An antibody Fv against a Camelimonas head-tail adaptor

The target was the head-tail adaptor from Camelimonas, possibly a single domain of it: MNATGVNGGGSRRRRIIIEQAVDTPDGAGGFSRVWSPQAAVWASFRLIRAAPRDMADRPALAVVWSVRLRWRDDLDGTRRLRDGARIFTILGGGDPDGRKAWLDVRVEEETA

The starting Fv, with VH and VL each numbered sequentially, was: VH: EVQLVQSGPELKKPGASVKVSCKASGYTFTSNKMNWVRQAPGQGLEWMGWIETDTGKPTYADDFKGRFVFSLDTSVSTAYLQISSLKAEDTAVYYCERRNPYDNWGQGTLVTVSS VL: DIQVTQSPSSLSASVGDRVTITCITSTDIDYLLNWYQQKPGKVPKLLISGASILLPGVPSRFSGSGSGTDFTLTISSLQPEDVATYYCLQIWDTPWTFGQGTKVEIK

Modelled complex:
């Protein structure tokens, strides 16, 4: 994976993977979930909210990013973004200029 | 359930055109790309490209830039593949396909081009 | 374009045998390789997504491994219903490219 860090201070272009949730019945009335890769795309990340410095063992807020990628019509709440071991949950998004050239999504970085 | 139902087989002469349809049901049509895959008789699978179903913007693999045109009619949730100036080597089964969350394939449309 | 070389092109094995099919890519594609099964006269079916993720309903005798450029599909104990042609597909970059296919037959 590239050397781009979470706190690089500006947008960085990276190759990310779009994954689709696949839920299957587990035979006991519940579901199991796996994540199927759908595509690799170039995206730019811009930090919205850094993790606050933690006095102890408790982070107060999740890290939130704005992620810009080429327009696509298939990115909804059943999908997530992956950059190596880093997982990003999609919170929402839209077409920043109404021209369907770009897609800006707000994501929350999952902690391991 | 997701279904992709393609138009029936076509027998054409060289130089003609054909338009294969792929009608989608069971999901929001404009929220997914539609892929097209070719398989010539006795041969392997070949990705032709996709069309973005909300904008109509196609992406073609290099070998399919030109005579192959992807299009849509979103009012009936249908994707189309049009092949112009048909050649004998266009004889193949043409599949539409999408992935969300699993792959869904149309049943395939055999286009036969012979004199 | 990313070249995908699949081997062998065909194989014949007995019921119960372990079968291994390999795909090698011309560039690092991370884990973005899918495996498809196409039984005679049928449409292709996705078996394994992302090199190793077995799709629901796929028998546990199928498994996938690898990352980067070298990928393997394994059938731990070949069954008669596994007669098919198997294809890998890289989805790292367009154009997406299939391997040439591996035809698996029973002796």
């Amino acid at each position: 994976m590239n050397a781009t860090g979470v706190n690089g201070g500006g947008s960085r272009r990276r190759r990310i993977i779009i994954e689709q949730a696949v839920d299957t019945p587990d035979g006991a009335g519940g579901f199991s979930r796996v994540w199927s890769p759908q595509a690799a795309v170039w995206a730019s990340f811009r930090l919205i909210r850094a993790a606050p410095r933690d006095m102890a063992d408790r982070p107060a807020l999740a890290v939130v990013w704005s992620v810009r990628l080429r327009w696509r019509d298939d990115l909804d709440g059943t999908r997530r973004l992956r950059d190596g071991a880093r997982i990003f949950t999609i919170l929402g998004g839209g077409d920043p200029d109404g021209r369907k050239a770009w897609l800006d999504v707000r994501v929350e970085e999952e902690t391991a | 359930e997701v279904q992709l139902v393609q138009s029936g087989p076509e027998l054409k002469k060289p130089g003609a055109s054909v338009k294969v349809s792929c009608k989608a049901s069971g999901y929001t049509f404009t929220s997914n790309k539609m892929n097209w895959v070719r398989q010539a008789p006795g041969q392997g699978l070949e990705w032709m490209g996709w069309i973005e179903t909300d904008t109509g913007k196609p992406t073609y693999a290099d070998d399919f830039k030109g005579r192959f045109v992807f299009s849509l009619d979103t009012s009936v949730s249908t994707a189309y593949l049009q092949i112009s100036s048909l050649k004998a080597e266009d004889t193949a089964v043409y599949y539409c396909e999408r992935r969300n969350p699993y792959d869904n394939w149309g049943q395939g449309t055999l286009v036969t081009v012979s004199s | 374009d990313i070249q995908v070389t699949q081997s062998p092109s065909s194989l014949s094995a007995s019921v119960g045998d372990r079968v291994t099919i390999t795909c090698i890519t011309s560039t690092d594609i991370d884990y973005l390789l899918n495996w498809y099964q196409q039984k005679p006269g049928k449409v292709p079916k996705l078996l394994i997504s992302g090199a190793s993720i077995l799709l629901p309903g796929v028998p546990s005798r199928f498994s996938g491994s690898g990352s980067g450029t070298d990928f393997t599909l394994t059938i731990s104990s070949l069954q008669p219903e596994d007669v098919a042609t198997y294809y890998c597909l890289q989805i790292w970059d367009t154009p997406w490219t299939f391997g040439q296919g591996t035809k698996v037959e029973i002796k």

However plausible they seem, the structures and binding effects described here were all computed, and none was measured.

The first variant changed VL S to N at position 49 and VL G to T at position 50, and it underperformed the starting design in silico by a wide margin. In that parent, the framework residue S49 hydrogen-bonded to target S36, while G50, in CDR-L2, only grazed target P37. The variant could not be placed on the target with confidence. Both mutations added bulk beside the same target strand, so crowding was a reasonable guess, though the blame could not be divided between them.

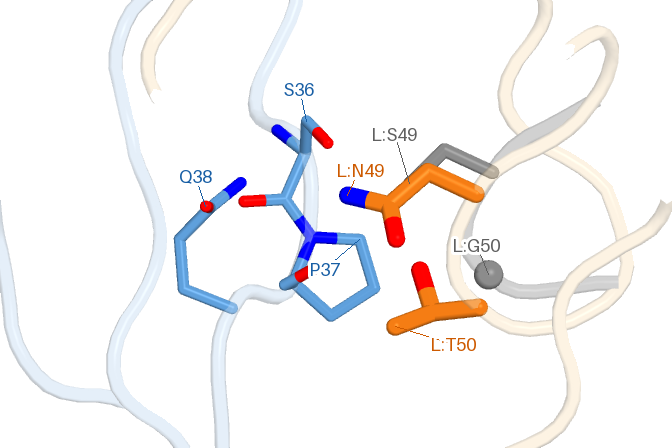
VL S to N at position 49 and G to T at position 50, laid onto the parent's pose near target S36, P37 and Q38, with old side chains in gray, new ones in orange and target residues in blue. These views use one predicted model apiece and draw its polar contacts as dashes; the text follows the consensus of the predictions, so the two can differ.

Next came VL I to V at position 53, and its predicted effect was neutral. This CDR-L2 residue had rested against target V34. Valine, shorter by one carbon but still branched and hydrophobic, kept that contact and added target S36. Elsewhere, VL Y31 lost its packing on target I17 and its hydrogen bond to target E19, so gain and loss may have cancelled. The parent stayed as it was.

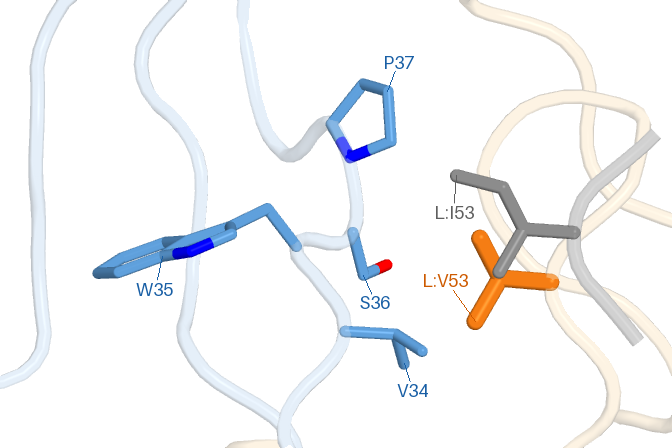
VL I to V at position 53, with target V34, W35, S36 and P37.

In CDR-H2, VH D to N at position 54 was predicted to be damaging. The aspartate had hydrogen-bonded to W71 in a target loop, while lying against the like-charged target D73. On paper, an amide should have relieved that repulsion and still offered a hydrogen bond. Yet no reliable pose emerged, which suggested that the carboxylate mattered more than the repulsion did. The aspartate was kept.

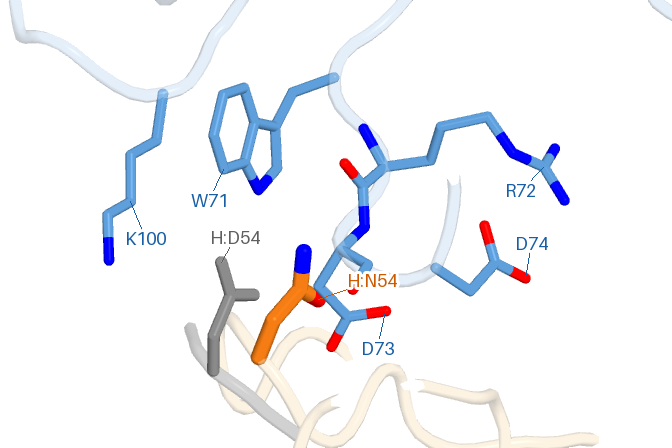
VH D to N at position 54, laid onto the parent's pose beside target W71, R72, D73, D74 and K100.

VH D to A at position 54 also underperformed in silico. Alanine removed the negative charge near target D73, but left no side-chain group that could bond to target W71, and the placement of the Fv again became uncertain. Simply taking the charge away did not help, and the mutation was dropped.

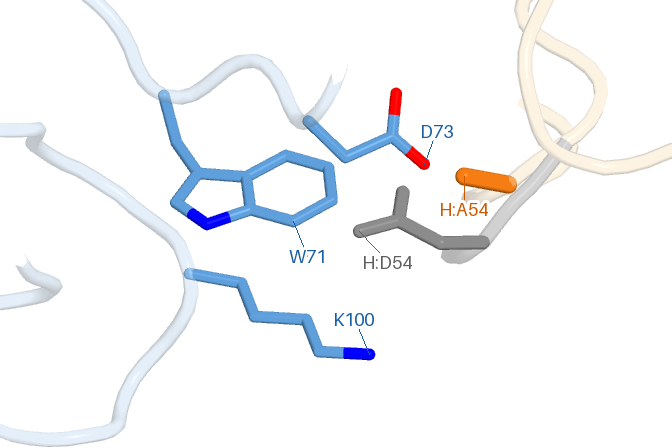
VH D to A at position 54, with target W71, D73 and K100.

The following variant paired VH D to L at position 54 with VL L to D at position 32, and the predicted effect was strongly negative. L32, in CDR-L1, had nestled among target I17, P37, A39 and A40, a nonpolar patch where a carboxylate would shed water and find no partner. Leucine at VH position 54, meanwhile, could not make the bond to target W71. Either mismatch could have contributed, and with no trustworthy pose to inspect, they could not be separated. Neither mutation was retained.

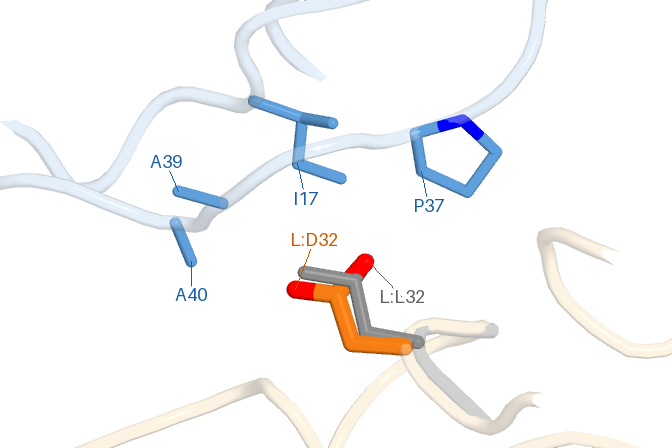
VL L to D at position 32, laid onto the parent's pose among target I17, P37, A39 and A40.

With VH D to H at position 54, the variant underperformed the parent in silico. Histidine can form hydrogen bonds, but its ring is larger than a carboxylate and carries no negative charge, and the model found no convincing pose for it. Taken with asparagine and alanine, this implied a specific need for aspartate, perhaps as a strong acceptor for target W71 or as a support for the shape of CDR-H2. D54 remained.

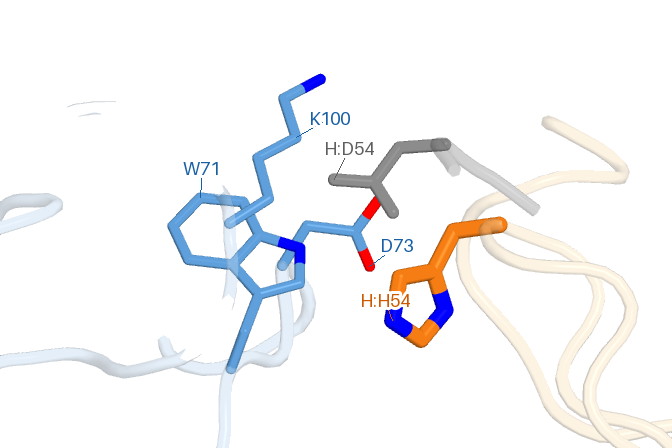
VH D to H at position 54, with target W71, D73 and K100.

Combining VH Y to N at position 102 with VL G to I at position 50 was predicted to be damaging. Y102, in CDR-H3, had leaned on target V22, and a small polar amide offered much less surface to a valine. Isoleucine put a branched side chain where glycine had just brushed target P37. The pose was unresolved, so lost packing and added crowding both remained possible causes, and the pair was discarded.

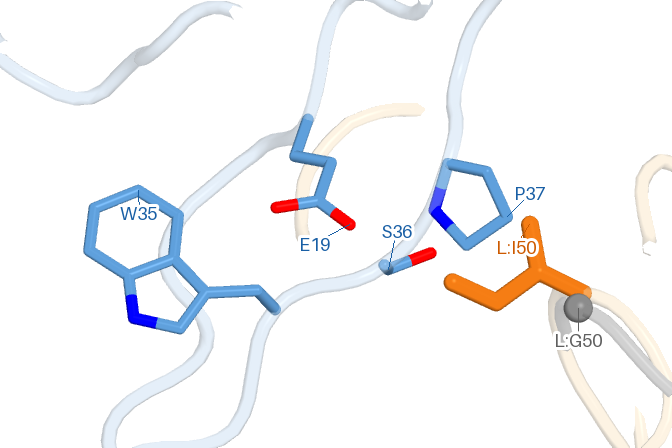
VL G to I at position 50, laid onto the parent's pose near target E19, W35, S36 and P37.

Another variant carried VH S to L at position 31 and VL I to W at position 53, and it underperformed in silico. S31, in CDR-H1, had made only glancing contact with target D73 and D74, acidic residues with little to offer a leucine. Tryptophan may have been too large for the spot that I53 occupied against target V34. No dependable pose was available to check either idea, and the starting design remained the parent.

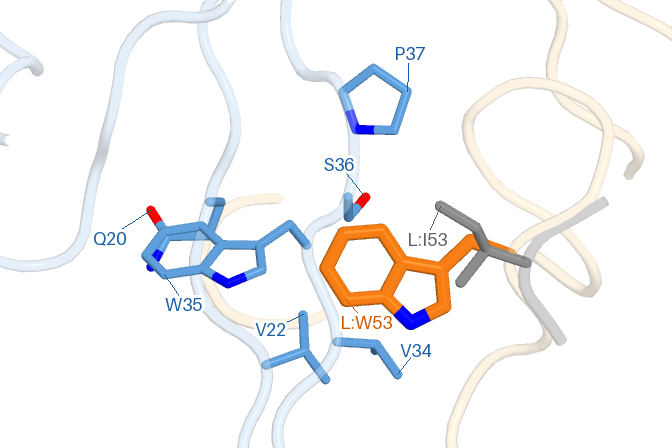
VL I to W at position 53, laid onto the parent's pose near target Q20, V22, V34, W35, S36 and P37.

Back in CDR-L1, VL Y to K at position 31 was predicted to be advantageous. The tyrosine had packed against target I17, P37 and R82 and hydrogen-bonded to target E19, whereas the lysine scarcely reached P37 and formed no salt bridge. Its neighbor, VL L32, picked up target Q38. Removing the ring may have let the loop settle differently, but the contacts did not really explain the gain. A well-connected residue had proved replaceable, and this variant became the parent.

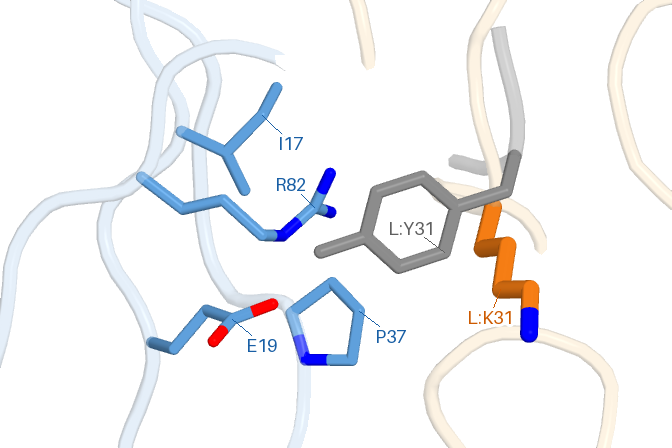
VL Y to K at position 31, with target I17, E19, P37 and R82.

On that background, VH P to V at position 101 and VL I to T at position 53 were together predicted to be tolerated. Valine in CDR-H3 lay against target Q20 as proline had. Threonine kept the contact that I53 now made with target S36 and exchanged target V34 for V22. Both replacements were compact and roughly preserved the packing, which probably explained why so little changed. Neither was carried forward.

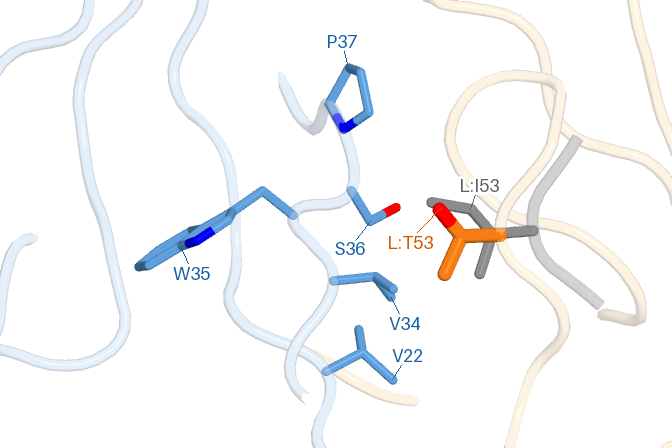
VL I to T at position 53, with target V22, V34, W35, S36 and P37.

VH T to W at position 30 performed on a par with the parent in silico. The threonine, in CDR-H1, had only skimmed target D73, and the much larger tryptophan did no more. The position seemed to lie at the rim of the interface, where extra bulk had nothing to fill. The threonine stayed.

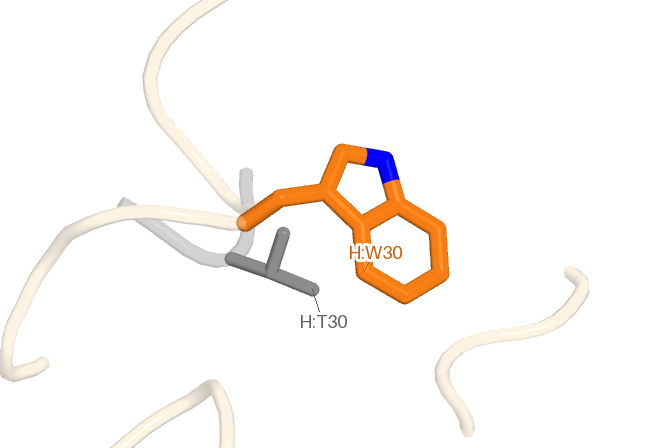
VH T to W at position 30, with no target residue near enough to be drawn.

For VH T to V at position 30, the predicted effect was likewise neutral. Swapping the hydroxyl for a methyl left the same faint contact with target D73. A hydrogen bond from VH N100 to target R79 disappeared without evident cost. The result fitted a peripheral role for position 30, and the parent was unchanged.

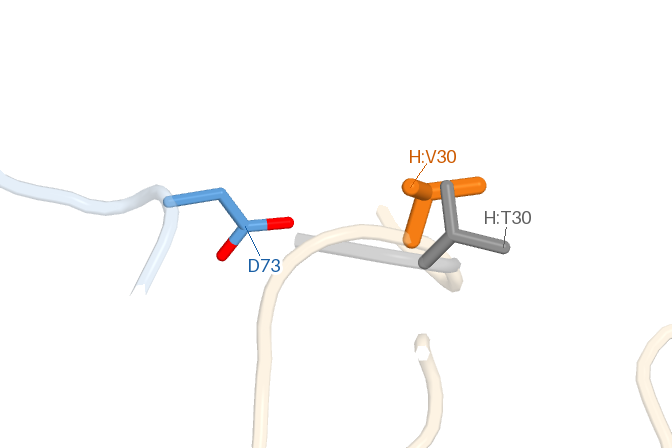
VH T to V at position 30, with target D73.

VL L to A at position 32 was predicted to be severely damaging. Leucine had spanned target I17, P37, Q38, A39 and A40, while alanine held no consistent contact with the target. VL I53 also let go of target S36. New packing appeared, from VH Y102 on target V22, VL I91 on target P37 and VL D93 on target R15, but it did not compensate. This single mutation pointed to L32 as a hydrophobic anchor, and the leucine was kept.

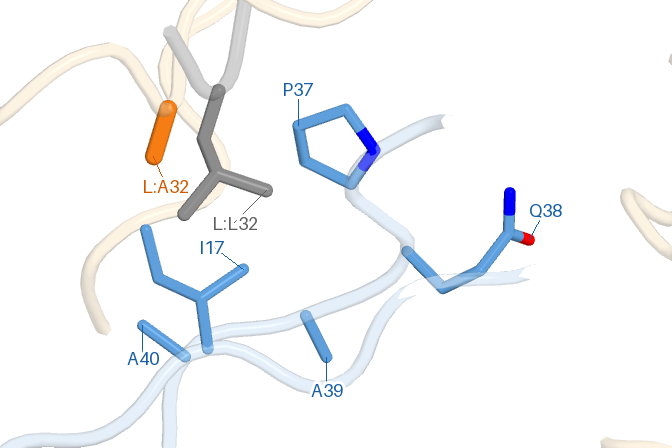
VL L to A at position 32, with target I17, P37, Q38, A39 and A40.

VL I to V at position 53 then returned, now alongside VL K31, and it outperformed the parent in silico. Isoleucine had touched target V34 and S36, and valine held both while adding target V22. VL K31 settled against target P37, although VL W92 lost target I17. The shorter side chain may have allowed a closer fit to the target strands, this time with no Y31 contacts to lose. A mutation that had been neutral in one background helped in another, and this variant became the parent.

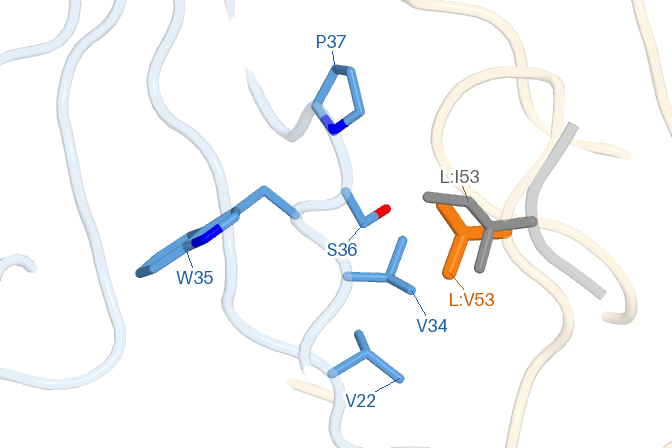
VL I to V at position 53, with target V22, V34, W35, S36 and P37.

From there, VL V to M at position 53 had a negative predicted effect. Methionine still reached target V22 and S36 but lost V34, and the return of VL W92 to target I17 did not make up for it. Since isoleucine, valine and threonine all branch at the beta carbon, the site appeared to prefer that compact shape to a long, flexible chain. Valine was retained.

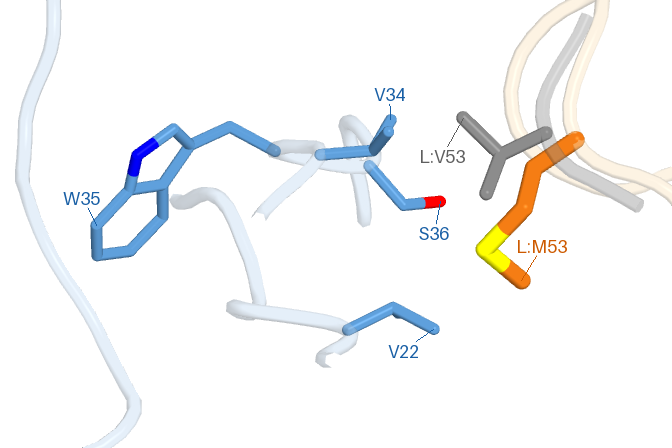
VL V to M at position 53, with target V22, V34, W35 and S36.

A variant with VH T to V at position 55 and VH Y to F at position 102 outperformed the parent in silico. Valine, in CDR-H2, packed against target K100 just as threonine had. Y102 had no lasting target contact in this parent, whereas phenylalanine lay against target Q20, V22 and S36. Without a hydroxyl to keep solvated, the ring may have tucked in more easily. The visible change was at position 102, but neither mutation was tested alone, so the credit belonged to the pair. Both went into the new parent.

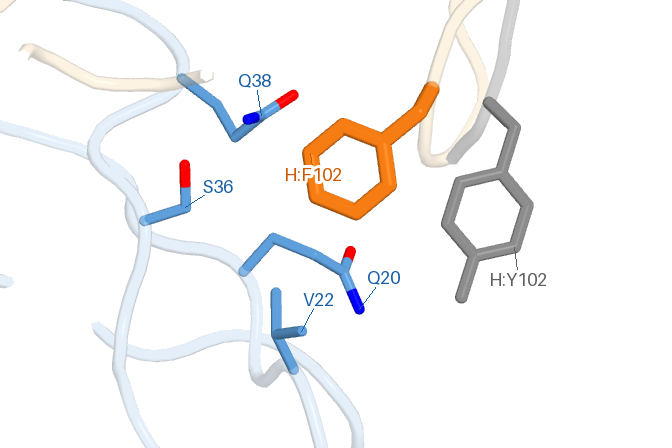
VH Y to F at position 102, with target Q20, V22, S36 and Q38.

On its own, VL G to R at position 50 underperformed heavily in silico. Glycine had sat lightly against target S36 and P37, and with arginine there the Fv had no credible pose. This isolated a position that had earlier been changed only in pairs. Threonine, isoleucine and arginine differ in chemistry but all add bulk, so the likeliest reading was a lack of room, or a backbone shape that needed glycine. G50 stayed.

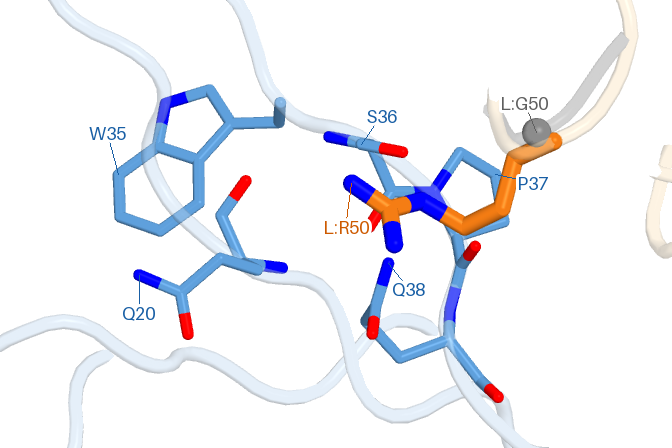
VL G to R at position 50, laid onto the parent's pose near target Q20, W35, S36, P37 and Q38.

VH F to T at position 102, together with VL D to Y at position 30, was predicted to be damaging. Threonine kept none of the ring's contacts with target Q20, V22 and S36. In CDR-L1, tyrosine held target I17 and added P37, but gave up the aspartate's salt bridge with target R82. Also lost were the packing of VH P101 on target Q20, that of VL L32 on target A40, and a hydrogen bond from VL S49 to target Q38. Either mutation could have loosened the interface, and neither was kept.

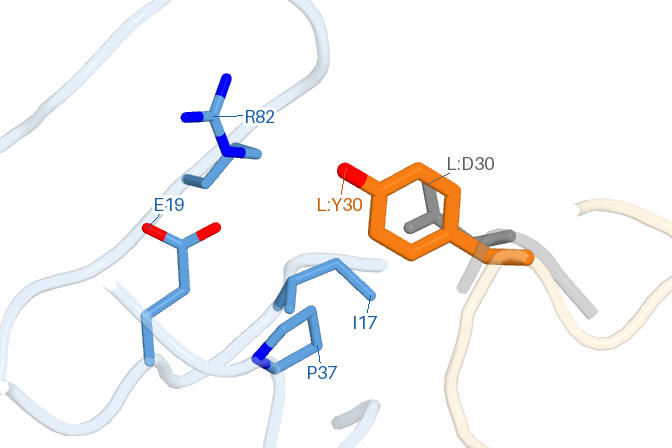
VL D to Y at position 30, with target I17, E19, P37 and R82.

The best design overall therefore carried VL Y to K at position 31, VL I to V at position 53, VH T to V at position 55 and VH Y to F at position 102. It far outperformed the starting design in silico, although confidence in its predicted interface was only moderate.

Its sequence was: VH: EVQLVQSGPELKKPGASVKVSCKASGYTFTSNKMNWVRQAPGQGLEWMGWIETDVGKPTYADDFKGRFVFSLDTSVSTAYLQISSLKAEDTAVYYCERRNPFDNWGQGTLVTVSS VL: DIQVTQSPSSLSASVGDRVTITCITSTDIDKLLNWYQQKPGKVPKLLISGASVLLPGVPSRFSGSGSGTDFTLTISSLQPEDVATYYCLQIWDTPWTFGQGTKVEIK

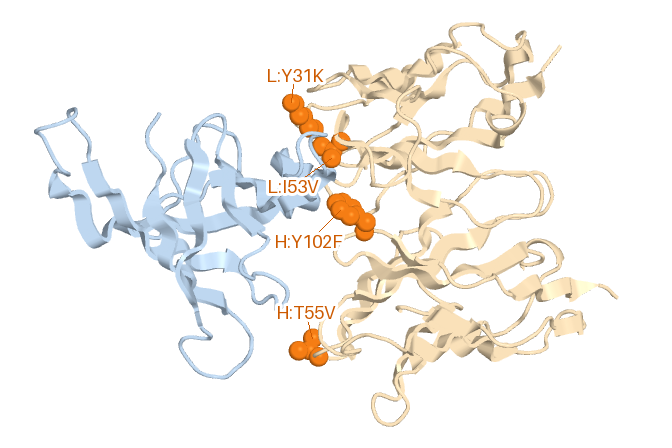
The whole final complex, with the target in pale blue, the binder in pale orange and the side chains that differ from the start as orange spheres.

What the predictions favored against this target was a close, mostly nonpolar fit over its strands. That meant leucine at VL position 32 to cover target P37 through A40, glycine at VL position 50 beside target S36 and P37, and a small branched residue, preferably valine, at VL position 53 against target V22, V34 and S36. Lysine was preferred to tyrosine at VL position 31. Phenylalanine at VH position 102 covered target Q20, V22 and S36, and was favored jointly with valine at VH position 55 on target K100.

Among the polar contacts, the predictions most clearly favored aspartate at VH position 54, bonded to target W71 despite the nearby target D73. The best design also kept VL D30 paired with target R82 and VL S49 bonded to target S36 and Q38, both changed only in paired variants. VL W92 and D93 engaged target R15 but were never varied.

The predictions argued against shrinking VL L32, adding bulk at VL position 50, putting a long side chain at VL position 53 or replacing VH D54. Less certainly, because the mutations came in pairs, they disfavored a charge at VL position 32 and a small polar residue at VH position 102. VH position 30, at the rim, offered no predicted gain from either replacement tried.